The target is a NERD domain-containing protein from Gemmata.

Target sequence: MKADNHYEVAFDAFLRARGCAVVPVVESRRSYLDTSEVKSPDFLTLAPAGAKLVIDVKGRKFPGAGKGGTPRRSWQNWCELEDVESLARWSDRLGDGFQGVLAFVYDVALQFELPPCTPDVFAFRGHVFLFRGVPVGEYRRHMRTRSPRWRTVHLPSADFRRLVKPITHFLAPAGAKAEELLTGSTG

Starting nanobody, numbered sequentially along its chain: QVQLVETGGGLVQPGGSLKLSCAASGSTSNILEYGWYRQAPGKQRELVATMRSDGTTKSEDSVKGRFTISRDNAKNTVYLQMNSLKPEDTAVYYCNALLEASPSGYYWGQGTQVTVSS

Every structure and outcome here is computed, so the verdicts reflect predicted interfaces rather than measured affinities.

## Candidate 1

What does L98W in CDR3 do to the starting design, which serves as the first template?

Prediction: Computed binding goes down sharply. The binder's Leu98 rests against Ala123 on a target strand, whereas the tryptophan version cannot be placed reliably. The indole may be too bulky here. Leucine stays.

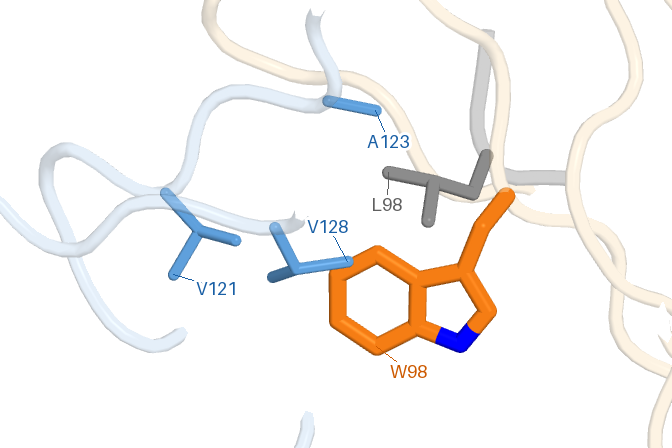
L98W beside target Val121, Ala123 and Val128, with the old side chain gray, the new one orange and target residues blue. Only one of the repeated predictions is pictured each time, with dashes for its possible hydrogen bonds; the text follows the consensus of the predictions, so the two can differ.

## Candidate 2

How do the CDR3 swaps E100D, P103A and Y106F fare together?

Prediction: They greatly diminish computed binding. In the template, Glu100 lies against target Phe124 and hydrogen-bonds to the Arg125 backbone. The binder's Pro103 meets Ala17 and Arg18 on a target helix, and its Tyr106 covers target Val121. Each swap trims a contacting side chain, but no dependable complex emerges and none can be blamed individually. All are dropped.

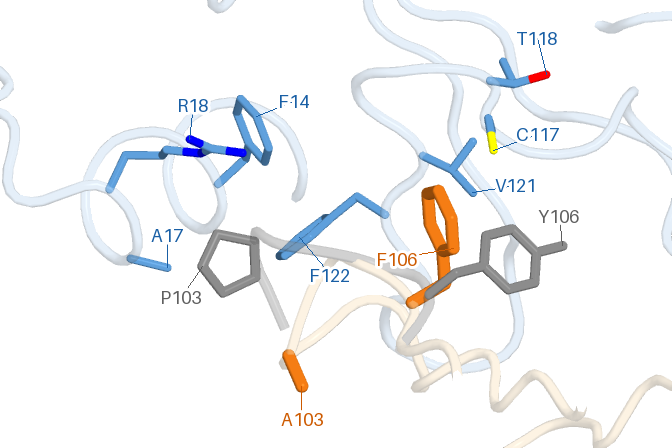
P103A and Y106F, overlaid on the template's pose, near target Phe14, Ala17, Arg18 and Val121.

## Candidate 3

What about R52K in CDR2, combined with E100Q and Y106F?

Prediction: Computed binding goes far down, and the binding position becomes uncertain. The template's Arg52 leans on target Leu110 and hydrogen-bonds to its backbone. Lysine keeps the charge but loses the guanidinium, while Gln100 loses a negative charge and Phe106 a hydroxyl. Any of these could matter, and the template stands.

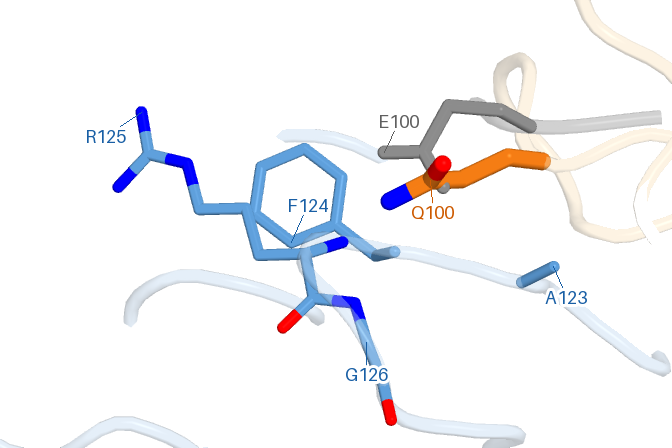
E100Q, overlaid on the template's pose, with target Ala123, Phe124, Arg125 and Gly126.

## Candidate 4

What follows from S102G in CDR3?

Prediction: This swap is expected to diminish binding greatly. The binder's Ser102 only grazes target Val121 and Phe122, yet the glycine version finds no convincing placement. Such light contacts do not explain the result, though glycine might loosen the loop. Serine stays.

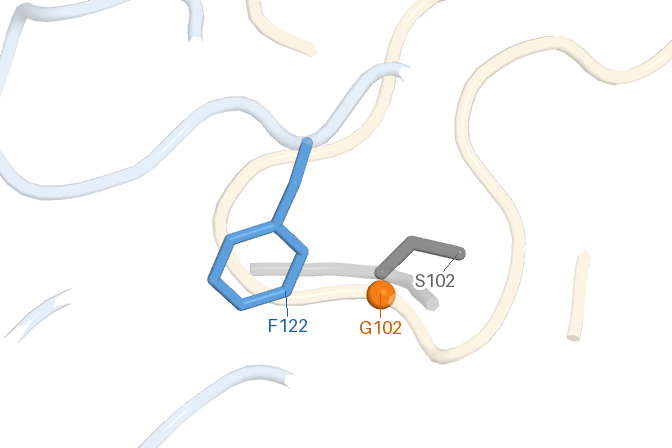
S102G next to target Phe122.

## Candidate 5

How does the template respond to R52Q?

Prediction: Computed binding goes down steeply, leaving no trustworthy arrangement of the two proteins. Glutamine is shorter than arginine and uncharged, so it may be unable to reproduce the packing and backbone hydrogen bond with target Leu110. The binder keeps Arg52.

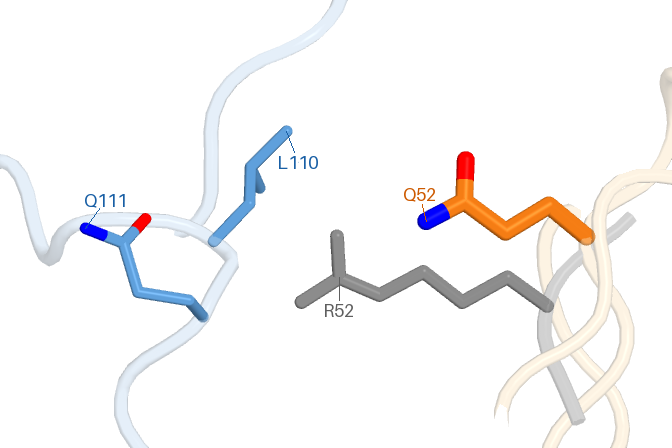
R52Q with target Leu110 and Gln111.

## Candidate 6

What happens with L32F in CDR1, K58T in CDR2 and A101G in CDR3?

Prediction: Computed binding goes up. Where the binder's Leu32 only brushes target Ala123, Phe32 settles against Ala123, Gly126 and Val128. The binder's Leu98 also gains contact with target Val121 and Val128. Thr58 gives up lysine's hydrogen bond to the target's Gln111 backbone and just skims Glu113. Gly101 loses alanine's contact with target Phe124 but retains the backbone-to-backbone hydrogen bond with Ala123.

Fuller hydrophobic packing may outweigh the losses, although this candidate cannot separate the swaps. It becomes the template.

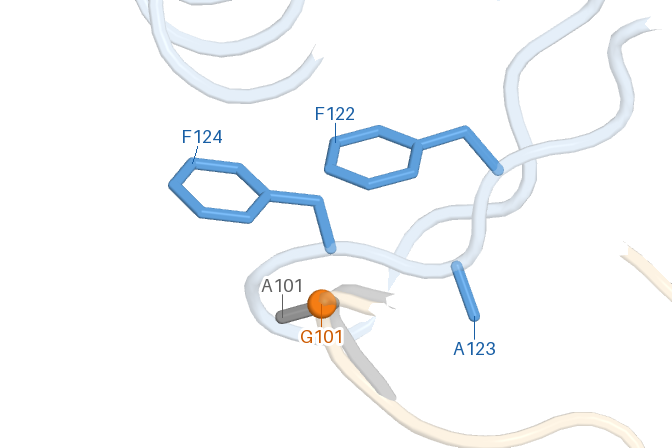
A101G alongside target Phe122, Ala123 and Phe124.

## Candidate 7

What is the effect of T50H in CDR2?

Prediction: Computed binding is essentially unchanged. The binder's Thr50 hardly reaches Glu113 in a target loop, while histidine hydrogen-bonds to it. Meanwhile, the binder's Leu98 loses contact with target Val128, so gain and loss may cancel. The template keeps threonine.

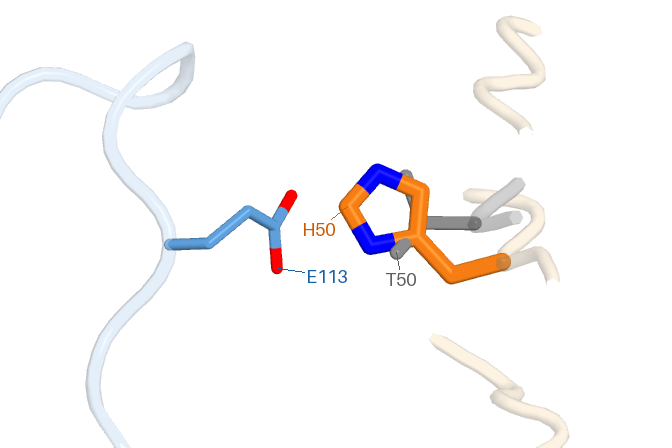
T50H near target Glu113.

## Candidate 8

Does F32Y change anything?

Prediction: The swap diminishes computed binding. The binder's Tyr32 still meets target Ala123 and Val128 but loses phenylalanine's contact with Gly126. Its polar hydroxyl may shift the ring in this largely nonpolar spot. Phenylalanine stays.

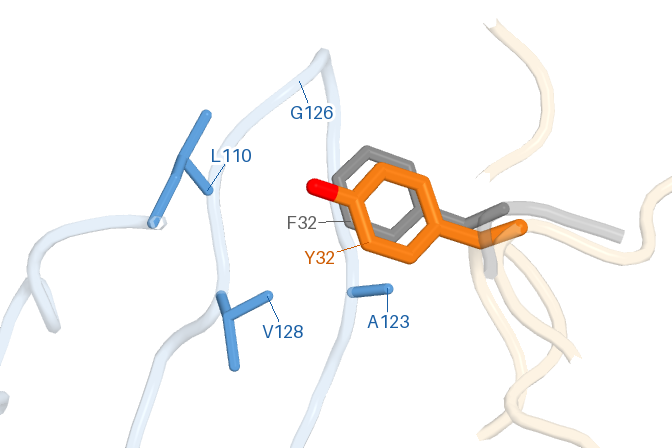
F32Y among target Leu110, Ala123, Gly126 and Val128.

## Candidate 9

Where does F32L lead when joined by L99P and S102K in CDR3?

Prediction: Computed binding holds about level. The binder's Leu32 keeps target Ala123 and Gly126 but loses Val128. Pro99, like the leucine it replaces, only brushes target Ala123, and Lys102 stays as marginal to target Val121 and Phe122 as serine. These contacts do not reveal each swap's contribution, and none is adopted.

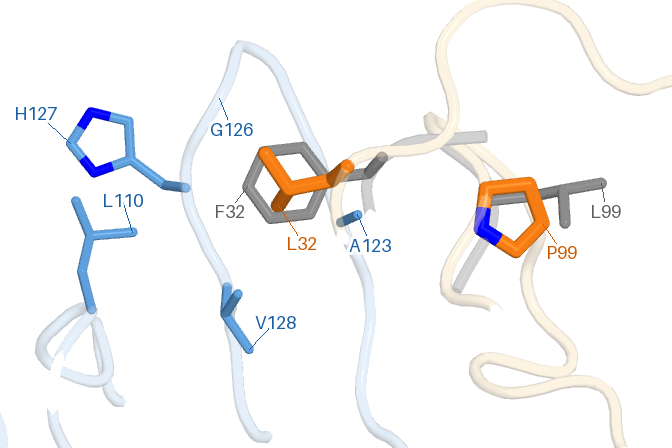
F32L and L99P with target Leu110, Ala123, Gly126, His127 and Val128.

## Candidate 10

How does G101K in CDR3 fare?

Prediction: Computed binding goes down. The binder's Lys101 preserves the backbone hydrogen bond with target Ala123 and adds contact with Phe124, so the contacts do not explain the decline. A long, charged side chain may be costly to fit beside this strand. Glycine stays.

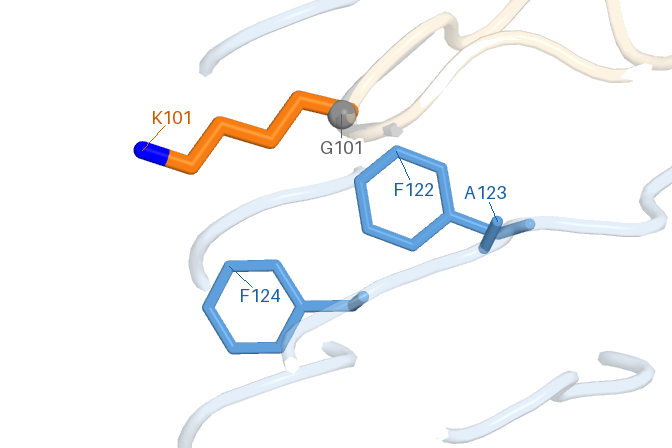
G101K beside target Phe122, Ala123 and Phe124.

## Candidate 11

What does F32L do by itself?

Prediction: It is expected to diminish binding severely. The binder's Leu32 loses target Gly126 and Val128 and scarcely reaches Ala123, while its Leu98 loses target Val121. This suggests that the aromatic ring supports the surrounding hydrophobic cluster. In candidate 9, leucine retains more contact, so the accompanying swaps apparently compensate, though how is unclear. Phe32 remains.

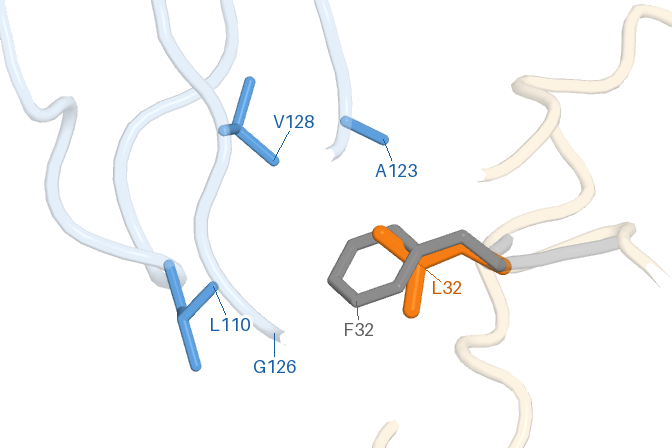
F32L with target Leu110, Ala123, Gly126 and Val128.

## Candidate 12

What comes of S102D?

Prediction: The swap is predicted to boost binding. Like serine, the binder's Asp102 only grazes target Val121 and Phe122, so direct contacts do not account for the gain. An effect on loop shape is possible. A simple charge explanation is doubtful, since candidate 9 carries lysine here without an overall loss. Asp102 enters the template.

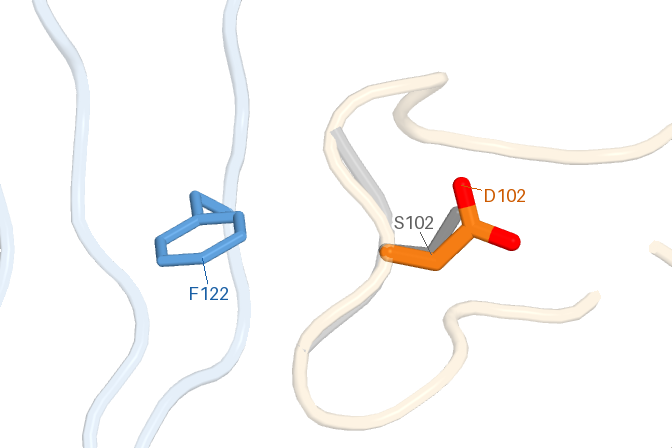
S102D next to target Phe122.

## Candidate 13

How does T58Y in CDR2 compare with the template?

Prediction: Computed binding goes down. Threonine and tyrosine both make only glancing contact with target Glu113. The larger ring gains no packing, and the contacts leave the drop unexplained. The binder keeps Thr58.

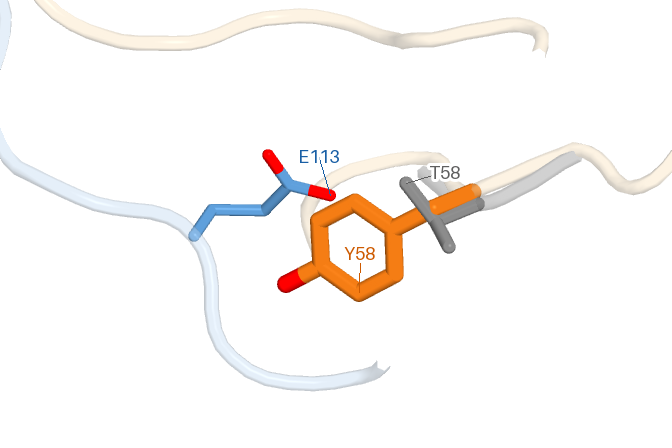
T58Y near target Glu113.

## Candidate 14

What results from P103K in CDR3?

Prediction: A large fall in computed binding. In the current template, Pro103 nestles against target Phe14, Ala17, Arg18 and Phe122. Lysine keeps Ala17 and Arg18, and its backbone hydrogen-bonds to Arg18, but it loses both phenylalanines. Proline's compact ring probably suits this aromatic nook and steadies the loop, while lysine brings a positive charge near the target's arginine. Proline stays.

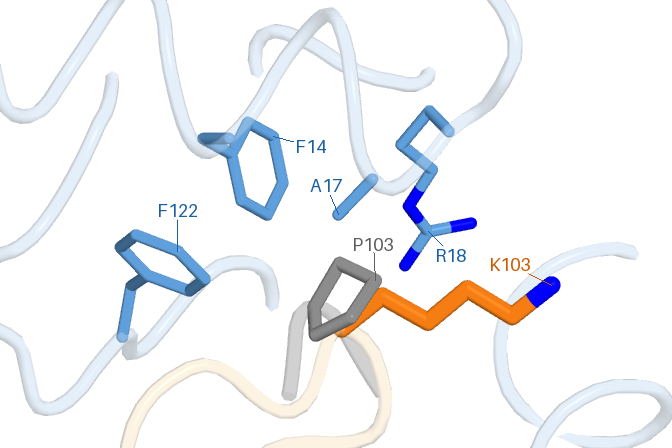
P103K among target Phe14, Ala17, Arg18 and Phe122.

## Candidate 15

What does T50R in CDR2 do?

Prediction: Computed binding goes up. In this template, Thr50 has no consistent contact with the target. Arginine hydrogen-bonds to the backbone of target Leu110, as the binder's Arg52 also does. Its length probably lets it reach a partner that neither threonine nor histidine engages. The swap is kept.

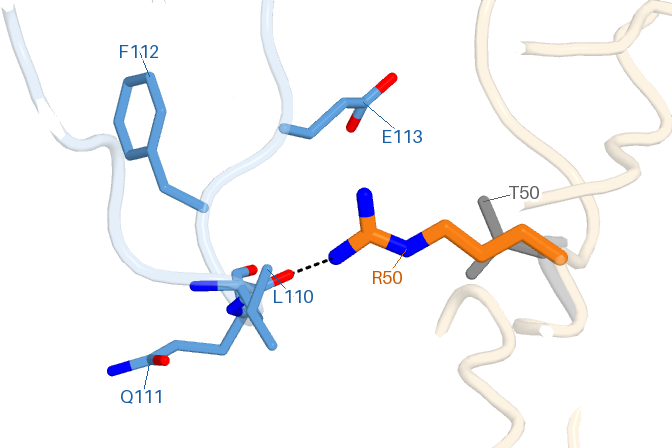
T50R with target Leu110, Gln111, Phe112 and Glu113.

## The resulting design

Candidate 15 is the best overall, carrying L32F, T50R, K58T, A101G and S102D. Its computed binding is far above the starting design's, and its interface is modelled with confidence.

Final sequence: QVQLVETGGGLVQPGGSLKLSCAASGSTSNIFEYGWYRQAPGKQRELVARMRSDGTTTSEDSVKGRFTISRDNAKNTVYLQMNSLKPEDTAVYYCNALLEGDPSGYYWGQGTQVTVSS

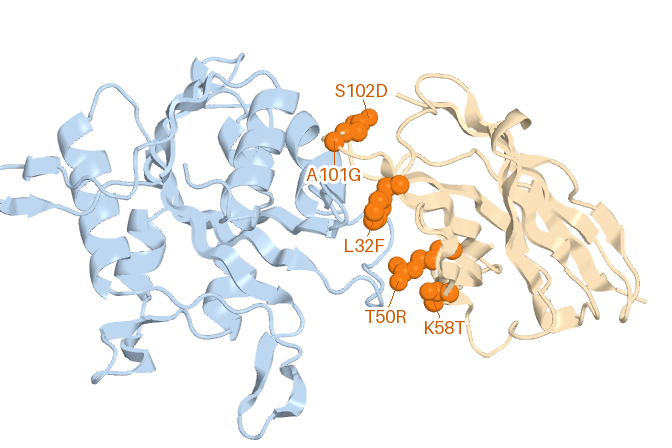
The final complex, with the target pale blue, the binder pale orange and side chains that differ from the start as orange spheres.

## What this target wants

The predictions favor closely fitted hydrophobic side chains over target Val121, Ala123, Gly126 and Val128, supplied by the binder's Phe32 and Leu98. Binder Pro103 suits the surface around target Phe14, Ala17 and Arg18. Binder Gly101 pairs backbone to backbone with target Ala123, and aspartate is favored at neighboring position 102 despite its slight contact.

At the target's Leu110 backbone, the predictions favor long hydrogen-bond donors, namely binder Arg50 and Arg52. The binder's Glu100 engages target Phe124 and Arg125, and its Tyr106 covers Val121, though neither is swapped alone. Framework Tyr37, Arg45 and Trp108 surround target Pro116, and framework Leu47 meets Glu113, but their side-chain preferences are untested.

As single swaps in the binder, the predictions disfavor tyrosine or leucine at 32, glutamine at 52, tyrosine at 58, tryptophan at 98, lysine at 101 or 103, and glycine at 102. An added contact does not always raise computed binding, and the favored designs keep the existing hydrophobic packing around binder Phe32, Leu98 and Pro103.